# Substitutions in a minibinder against a TonB domain protein

The target is a TonB C-terminal domain-containing protein from Betaproteobacteria.

Target sequence: MQSKLRNLTARVGLATALGLSLHLVSLPVAAQSAPKVVKKTPLDFPAEAIRNGIDKGVVRAKLTIDGEGAVTDVTVVDVQPPQARVLRKTVVEGLRPWKFEAGKAGSFEMQVVMSNE

Starting binder sequence: MAYSLSEIESLFDGEIIGIEKDKDGNIYIDLKKDESDGKYYPFFYLRPDKNDPDKYHLVLEVKRKKKSQ

Co-folded model of the target and the binder:
């Protein structure tokens, strides 16, 4: 009775195909999407920036959202021009009261363009 | 970081009242619930990536609100 050896050979071929599928699935997990905004609050252009002659700046920020949709961290990744670093605190503190949809904990980046006009 | 439209689509989930594209290709999506109560109005728009035509940068713009309405 040698039929059991033939079944073993067929199962080996099936396992090889599944291995390739698992590799492809891992790629989509690297993508990060921005969750739905539930509450936005205003960001005020800081008076310190105006005193220093800064009337516009771009702050690239990374936001971290918990499972309740609260902003738990705001990290400044870059500031352009470098002289606009005074805007960093306004962005970090201004985004903390924001709320996002619950159940989608994670991080995402955005460019925050601030202008006093 | 540049995103595909599907990666940022949820930011615009709501009642859309307007979609505008400017001469530089930036896409502005106005939502009914985006009315601001402060001096400065925060809004999102998408700036096309210079290298990948299927990707956009998520921009949050904060501008002084005009009182001309």
């Amino acid at each position: 009775m040698q039929s059991k050896l033939r079944n073993l050979t067929a199962r080996v071929g099936l396992a090889t195909a599944l291995g390739l599928s698992l590799h492809l699935v891992s790629l989509p997990v690297a993508a990060q999407s921005a969750p739905k905004v539930v509450k936005k609050t205003p960001l005020d252009f800081p008076a310190e920036a105006i005193r220093n002659g800064i009337d516009k700046g771009v702050v690239r920020a990374k936001l971290t959202i918990d499972g309740e949709g609260a902003v738990t961290d705001v990290t400044v990744v870059d500031v352009q021009p470098p002289q606009a670093r005074v805007l960093r605190k306004t962005v970090v503190e201004g985004l903390r009261p924001w709320k996002f949809e619950a159940g989608k904990a994670g991080s995402f980046e955005m460019q925050v363009v601030m202008s006093n006009e | 970081m540049a995103y595909s439209l599907s990666e940022i689509e949820s930011l615009f989930d709501g009642e859309i009242i307007g979609i505008e594209k400017d001469k530089d290709g930036n896409i502005y999506i106005d939502l009914k619930k985006d009315e601001s109560d402060g001096k400065y109005y925060p809004f999102f728009y998408l700036r096309p990536d210079k290298n990948d035509p299927d990707k956009y940068h998520l921009v949050l713009e904060v501008k002084r609100k005009k009182k001309s309405q």

All structures here are predictions, and every effect on binding is computed from them rather than measured.

## The binder's amino terminus and central loop

Changing binder tyrosine 3 to isoleucine gives a much poorer predicted binder. Tyr3 hydrogen-bonds to the backbone of target Glu109, which an isoleucine side chain cannot do. Losing that bond may be the cause, but the mutant cannot be placed reliably on the target. The starting design remains the incumbent.

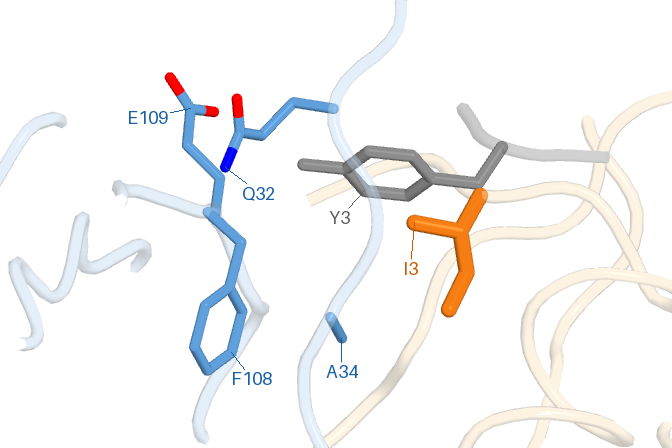
Binder tyrosine 3 (gray) to isoleucine (orange), overlaid on the earlier pose, with target Gln32, Ala34, Phe108 and Glu109 in blue. Here and below, any dashes link polar atoms that lie close in one sampled model; a bond that most other predictions lack is treated as absent in the text.

With binder glutamate 35 changed to phenylalanine, predicted affinity rises. Glu35 has no steady partner, whereas the ring rests against target Pro35, Val37 and Trp98, a nonpolar patch that probably suits it better than a charge. The pose shifts, and binder Leu11 leaves target Ala34 for Phe100 and Glu101, while binder Asp13 also reaches Glu101. This mutant becomes the incumbent.

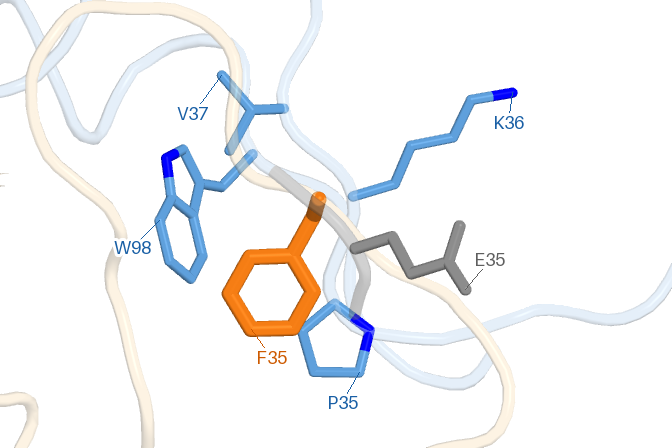
Binder glutamate 35 to phenylalanine, overlaid in the new pose, with target Pro35, Lys36, Val37 and Trp98.

## The binder's strands along the target

Substituting binder histidine 57 to tyrosine is predicted to destabilize the complex greatly. His57 has no lasting contact, and tyrosine only grazes target Gln111. The binder moves, losing its new contacts with target Phe100 and Glu101, so the cost may arise away from the substitution itself. His57 stays.

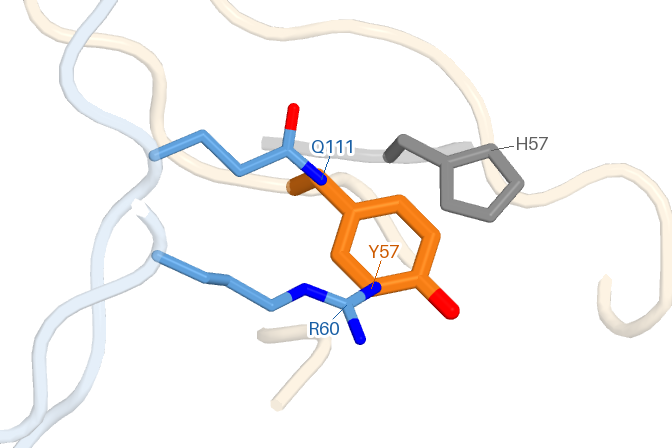
Binder histidine 57 to tyrosine, with target Arg60 and Gln111.

For binder leucine 58 to tryptophan, the predicted effect is strongly negative. Leu58 fits against target Phe108 and Met110 while its backbone pairs with Gln111. The mutant has no dependable pose, perhaps because the bulky indole cannot fit without prying the paired strands apart. Leucine is kept.

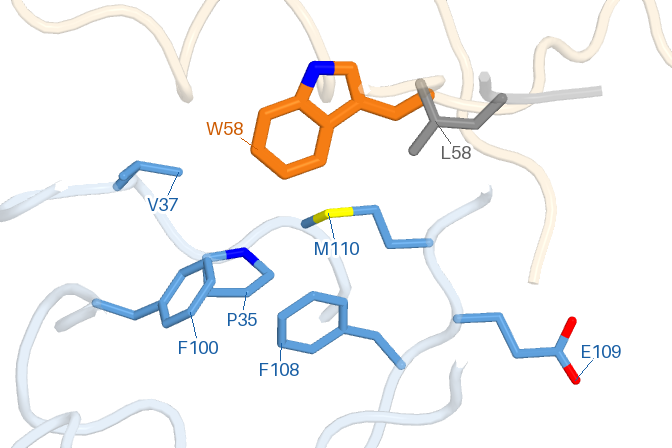
Binder leucine 58 to tryptophan, with target Val37, Phe100, Phe108 and Met110.

The mutant taking binder proline 42 to asparagine is a better predicted binder and becomes the incumbent. Proline makes no steady contact, but asparagine lies against the target's Pro42 and hydrogen-bonds to the backbone of target Leu43, plausibly satisfying an exposed peptide group. The pose also shifts, which may contribute. Binder Leu11 regains target Ala34 and moves its backbone bond from Glu101 to Val37, which binder Phe12 now touches too.

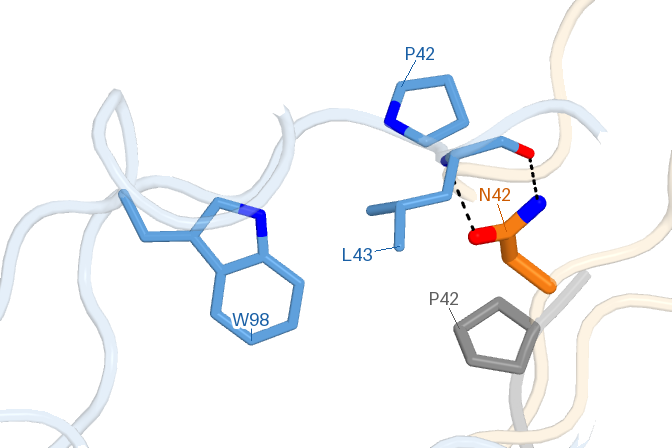
Binder proline 42 to asparagine, with target Pro42, Leu43 and Trp98.

## The binder's helix and the edges of the interface

Predicted affinity holds level when binder serine 10 changes to glutamine. Serine skims target Ala34, Pro35 and Lys36, while the longer glutamine hydrogen-bonds to target Ser33. That bond may merely replace one with water, and the substitution is not kept.

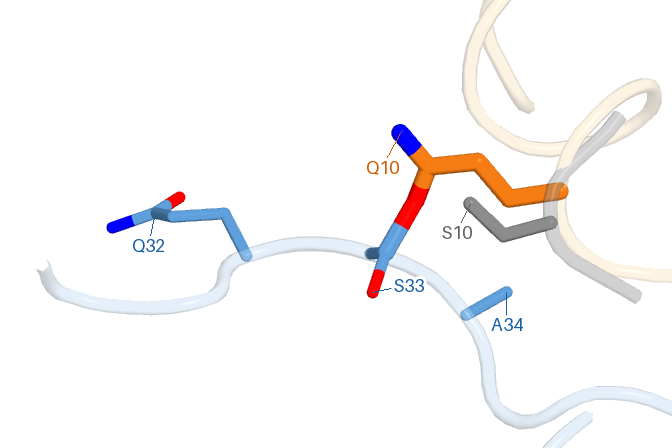
Binder serine 10 to glutamine, with target Gln32, Ser33 and Ala34.

Binder glutamate 7 to glutamine has a neutral predicted effect. Contact with target Ala31 gives way to faint contact with Gln32, Ser33 and Ala34, suggesting that the charge matters little. The incumbent stands.

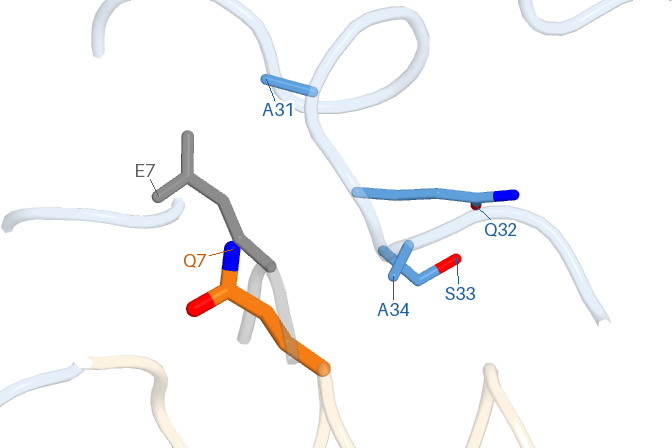
Binder glutamate 7 to glutamine, with target Ala31 through Ala34.

Switching binder lysine 63 to glutamate leaves predicted affinity about the same. Either residue only brushes target Ser115, which probably explains why reversing the charge is tolerated. Lysine stays.

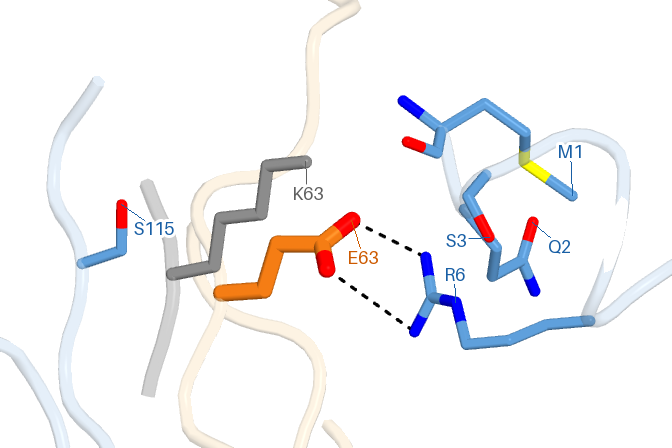
Binder lysine 63 to glutamate, with target Ser3, Arg6 and Ser115.

Predicted affinity falls with binder tyrosine 3 to glutamate, and the mutant is dropped. The bond to the target Glu109 backbone disappears, leaving glutamate in glancing contact with target Leu27. In the shifted pose, binder Met1 also releases Glu109, and binder Asp13 loses its bond to target Lys36. Neither replacement for Tyr3 offers its ring or hydroxyl, which may together secure this end of the binder.

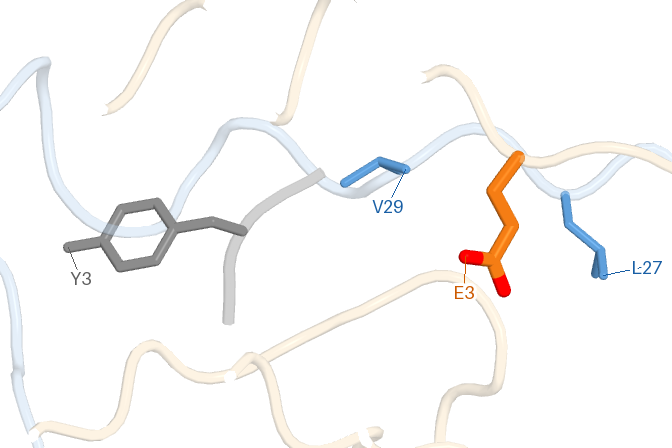
Binder tyrosine 3 to glutamate, overlaid in the new pose, with target Leu27 and Val29.

## The central loop and neighbouring strands

Changing binder aspartate 37 to threonine is predicted to stabilize the complex. Aspartate hardly reaches target Pro42 and Asp44, whereas threonine nestles against both, along with Leu43, and hydrogen-bonds to Asp44. A hydroxyl donor likely suits that acidic neighbour better than another negative charge. Although binder Phe12 and Val62 lose some packing, this is the new incumbent.

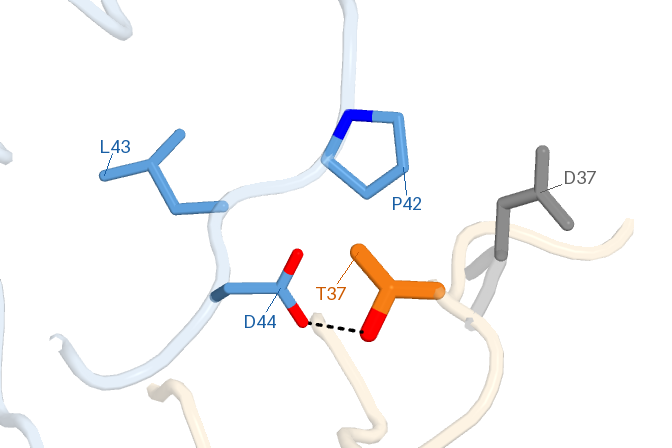
Binder aspartate 37 to threonine, with target Pro42, Leu43 and Asp44.

Binder histidine 57 to tyrosine, tried on this incumbent, makes no appreciable predicted difference. Tyrosine again grazes target Gln111 where histidine has no steady partner, but this time the shift only separates binder Leu11 from target Ala34. The substitution's cost seems to depend on the surrounding interface. His57 is retained.

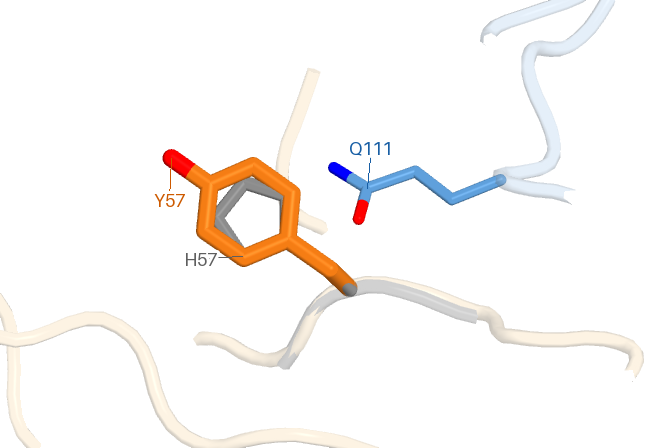
Binder histidine 57 to tyrosine, with target Gln111.

The mutant with binder phenylalanine 43 changed to valine is a comparable predicted binder and is not adopted. Neither side chain engages the target consistently.

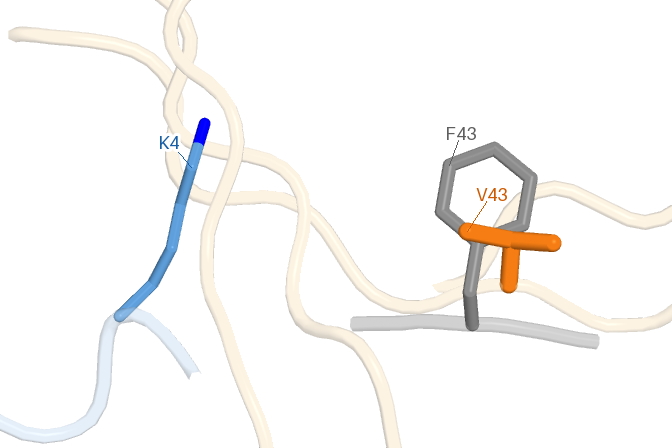
Binder phenylalanine 43 to valine, with target Lys4.

## The helix, sheet and chain ends

One mutant combines binder glutamate 7 to leucine, leucine 11 to glutamine, glutamate 20 to phenylalanine and valine 59 to serine. The predicted effect is negative, and none is kept. Binder position 7 lets go of target Ser33. Binder Leu11 sits among target Ala34, Val37, Phe100 and Phe108 and pairs with the Val37 backbone, while polar glutamine only skirts that patch.

Binder position 20 trades a salt bridge with target Arg6 for contact with Val12, and position 59 moves from target Val113 to Gln111. As the pose shifts, the binder's amino terminus also loses contacts with target Phe108 and Glu109. The loss of Leu11 is a plausible cause, but no substitution is isolated here.

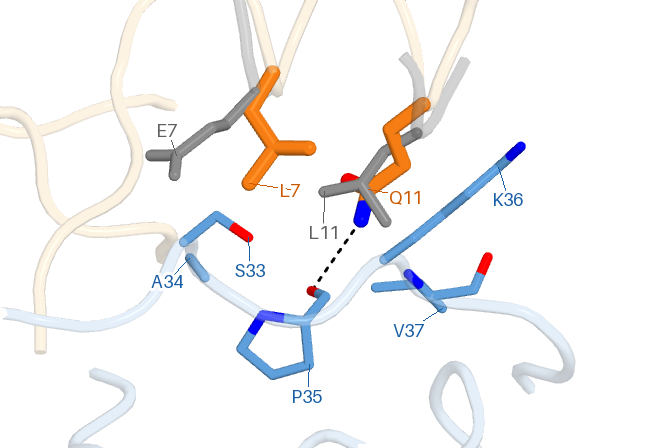
Binder leucine 11 to glutamine and glutamate 7 to leucine, overlaid in the new pose, with target Ser33 through Val37.

Predicted affinity is essentially unchanged by binder glutamine 69 to valine. This terminal position has no steady target contact in either form, and glutamine remains.

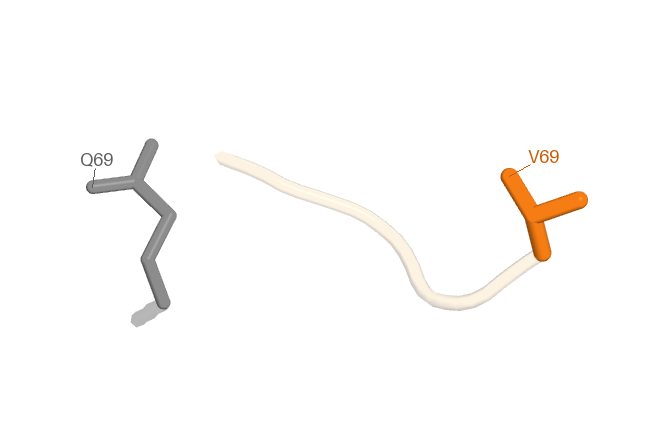
Binder glutamine 69 to valine, overlaid in the new pose, with no target residue near enough to draw.

For binder arginine 64 to lysine, the predicted effect is negligible. Despite a shift in pose, both residues pair with the backbone of target Ser115 and lean on Asn116, so either long basic side chain appears to serve. Arg64 stays.

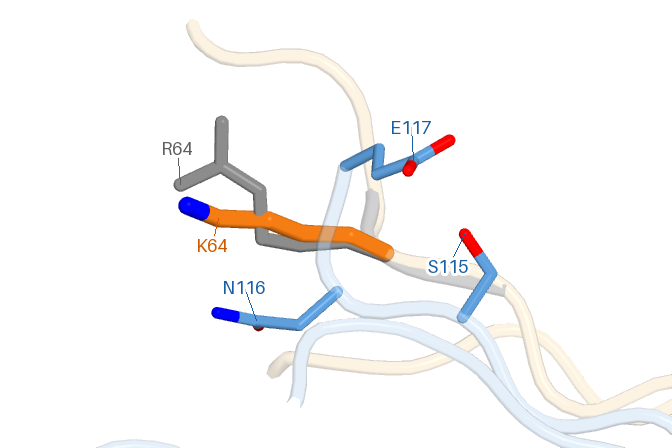
Binder arginine 64 to lysine, overlaid in the new pose, with target Ser115, Asn116 and Glu117.

Another mutant combines binder methionine 1 to glycine, glutamate 7 to glutamine, aspartate 13 to proline and isoleucine 29 to leucine. Predicted affinity rises, and all are carried forward. Binder Gly1 keeps the backbone bond to target Glu109 without methionine's packing. Position 7 exchanges contact with target Ser33 for backbone pairing with Ala34. Binder Pro13 rests on target Lys36 in place of a backbone hydrogen bond, and position 29 still has no steady target contact.

Nearby, binder Phe12 meets target Val37 and Lys40, and binder Glu15 forms a salt bridge with that lysine. Proline may stiffen this loop in a useful shape, but the credit belongs to the group. Gln7 alone is neutral on an earlier incumbent.

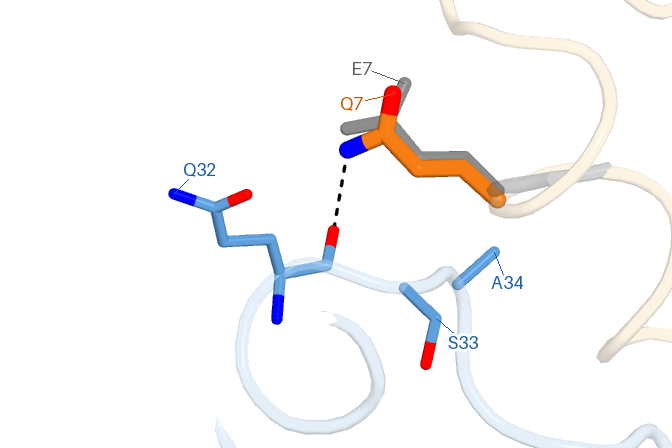
Binder glutamate 7 to glutamine, with target Gln32, Ser33 and Ala34.

## The whole interface

This incumbent is the best design overall, a far better predicted binder than the start, with a confidently modelled interface.

Final binder sequence: GAYSLSQIESLFPGEIIGIEKDKDGNIYLDLKKDFSTGKYYNFFYLRPDKNDPDKYHLVLEVKRKKKSQ

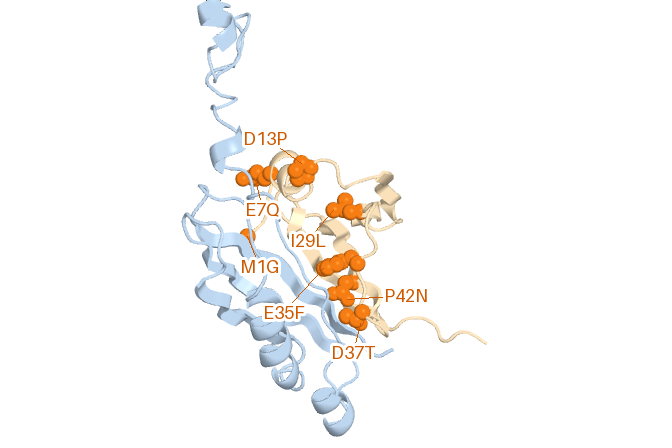
The final complex, with the target pale blue, the binder pale orange and side chains that differ from the start as orange spheres.

The predictions favor a binder strand that pairs through Leu58, Leu60, Val62 and Arg64 with the backbone of target Gln111, Val113 and Ser115. Its moderately sized aliphatic side chains cover target Leu43, Trp98, Phe108, Met110 and Met114. On one flank, they favor binder Tyr3 for its ring against target Phe108 and its bond to Glu109, nonpolar binder residues 11 and 12 on target Val37, and an acidic residue 15 beside target Lys40.

Along target Lys40 to Phe45, the preferred binder residues are aromatic at 35 and small, neutral and able to hydrogen-bond at 37 and 42, supported by the rings of binder Tyr40 and Phe44. Binder Phe35 ends up against target Lys40, Thr41 and Pro42, so its partners depend on the pose.

The predictions argue against tryptophan at binder position 58, against replacing Tyr3 with an aliphatic or acidic residue, and against an acid facing target Asp44. Tyrosine at binder position 57 brings risk without predicted gain, and a polar residue at 11 is suspect, though tested only in combination.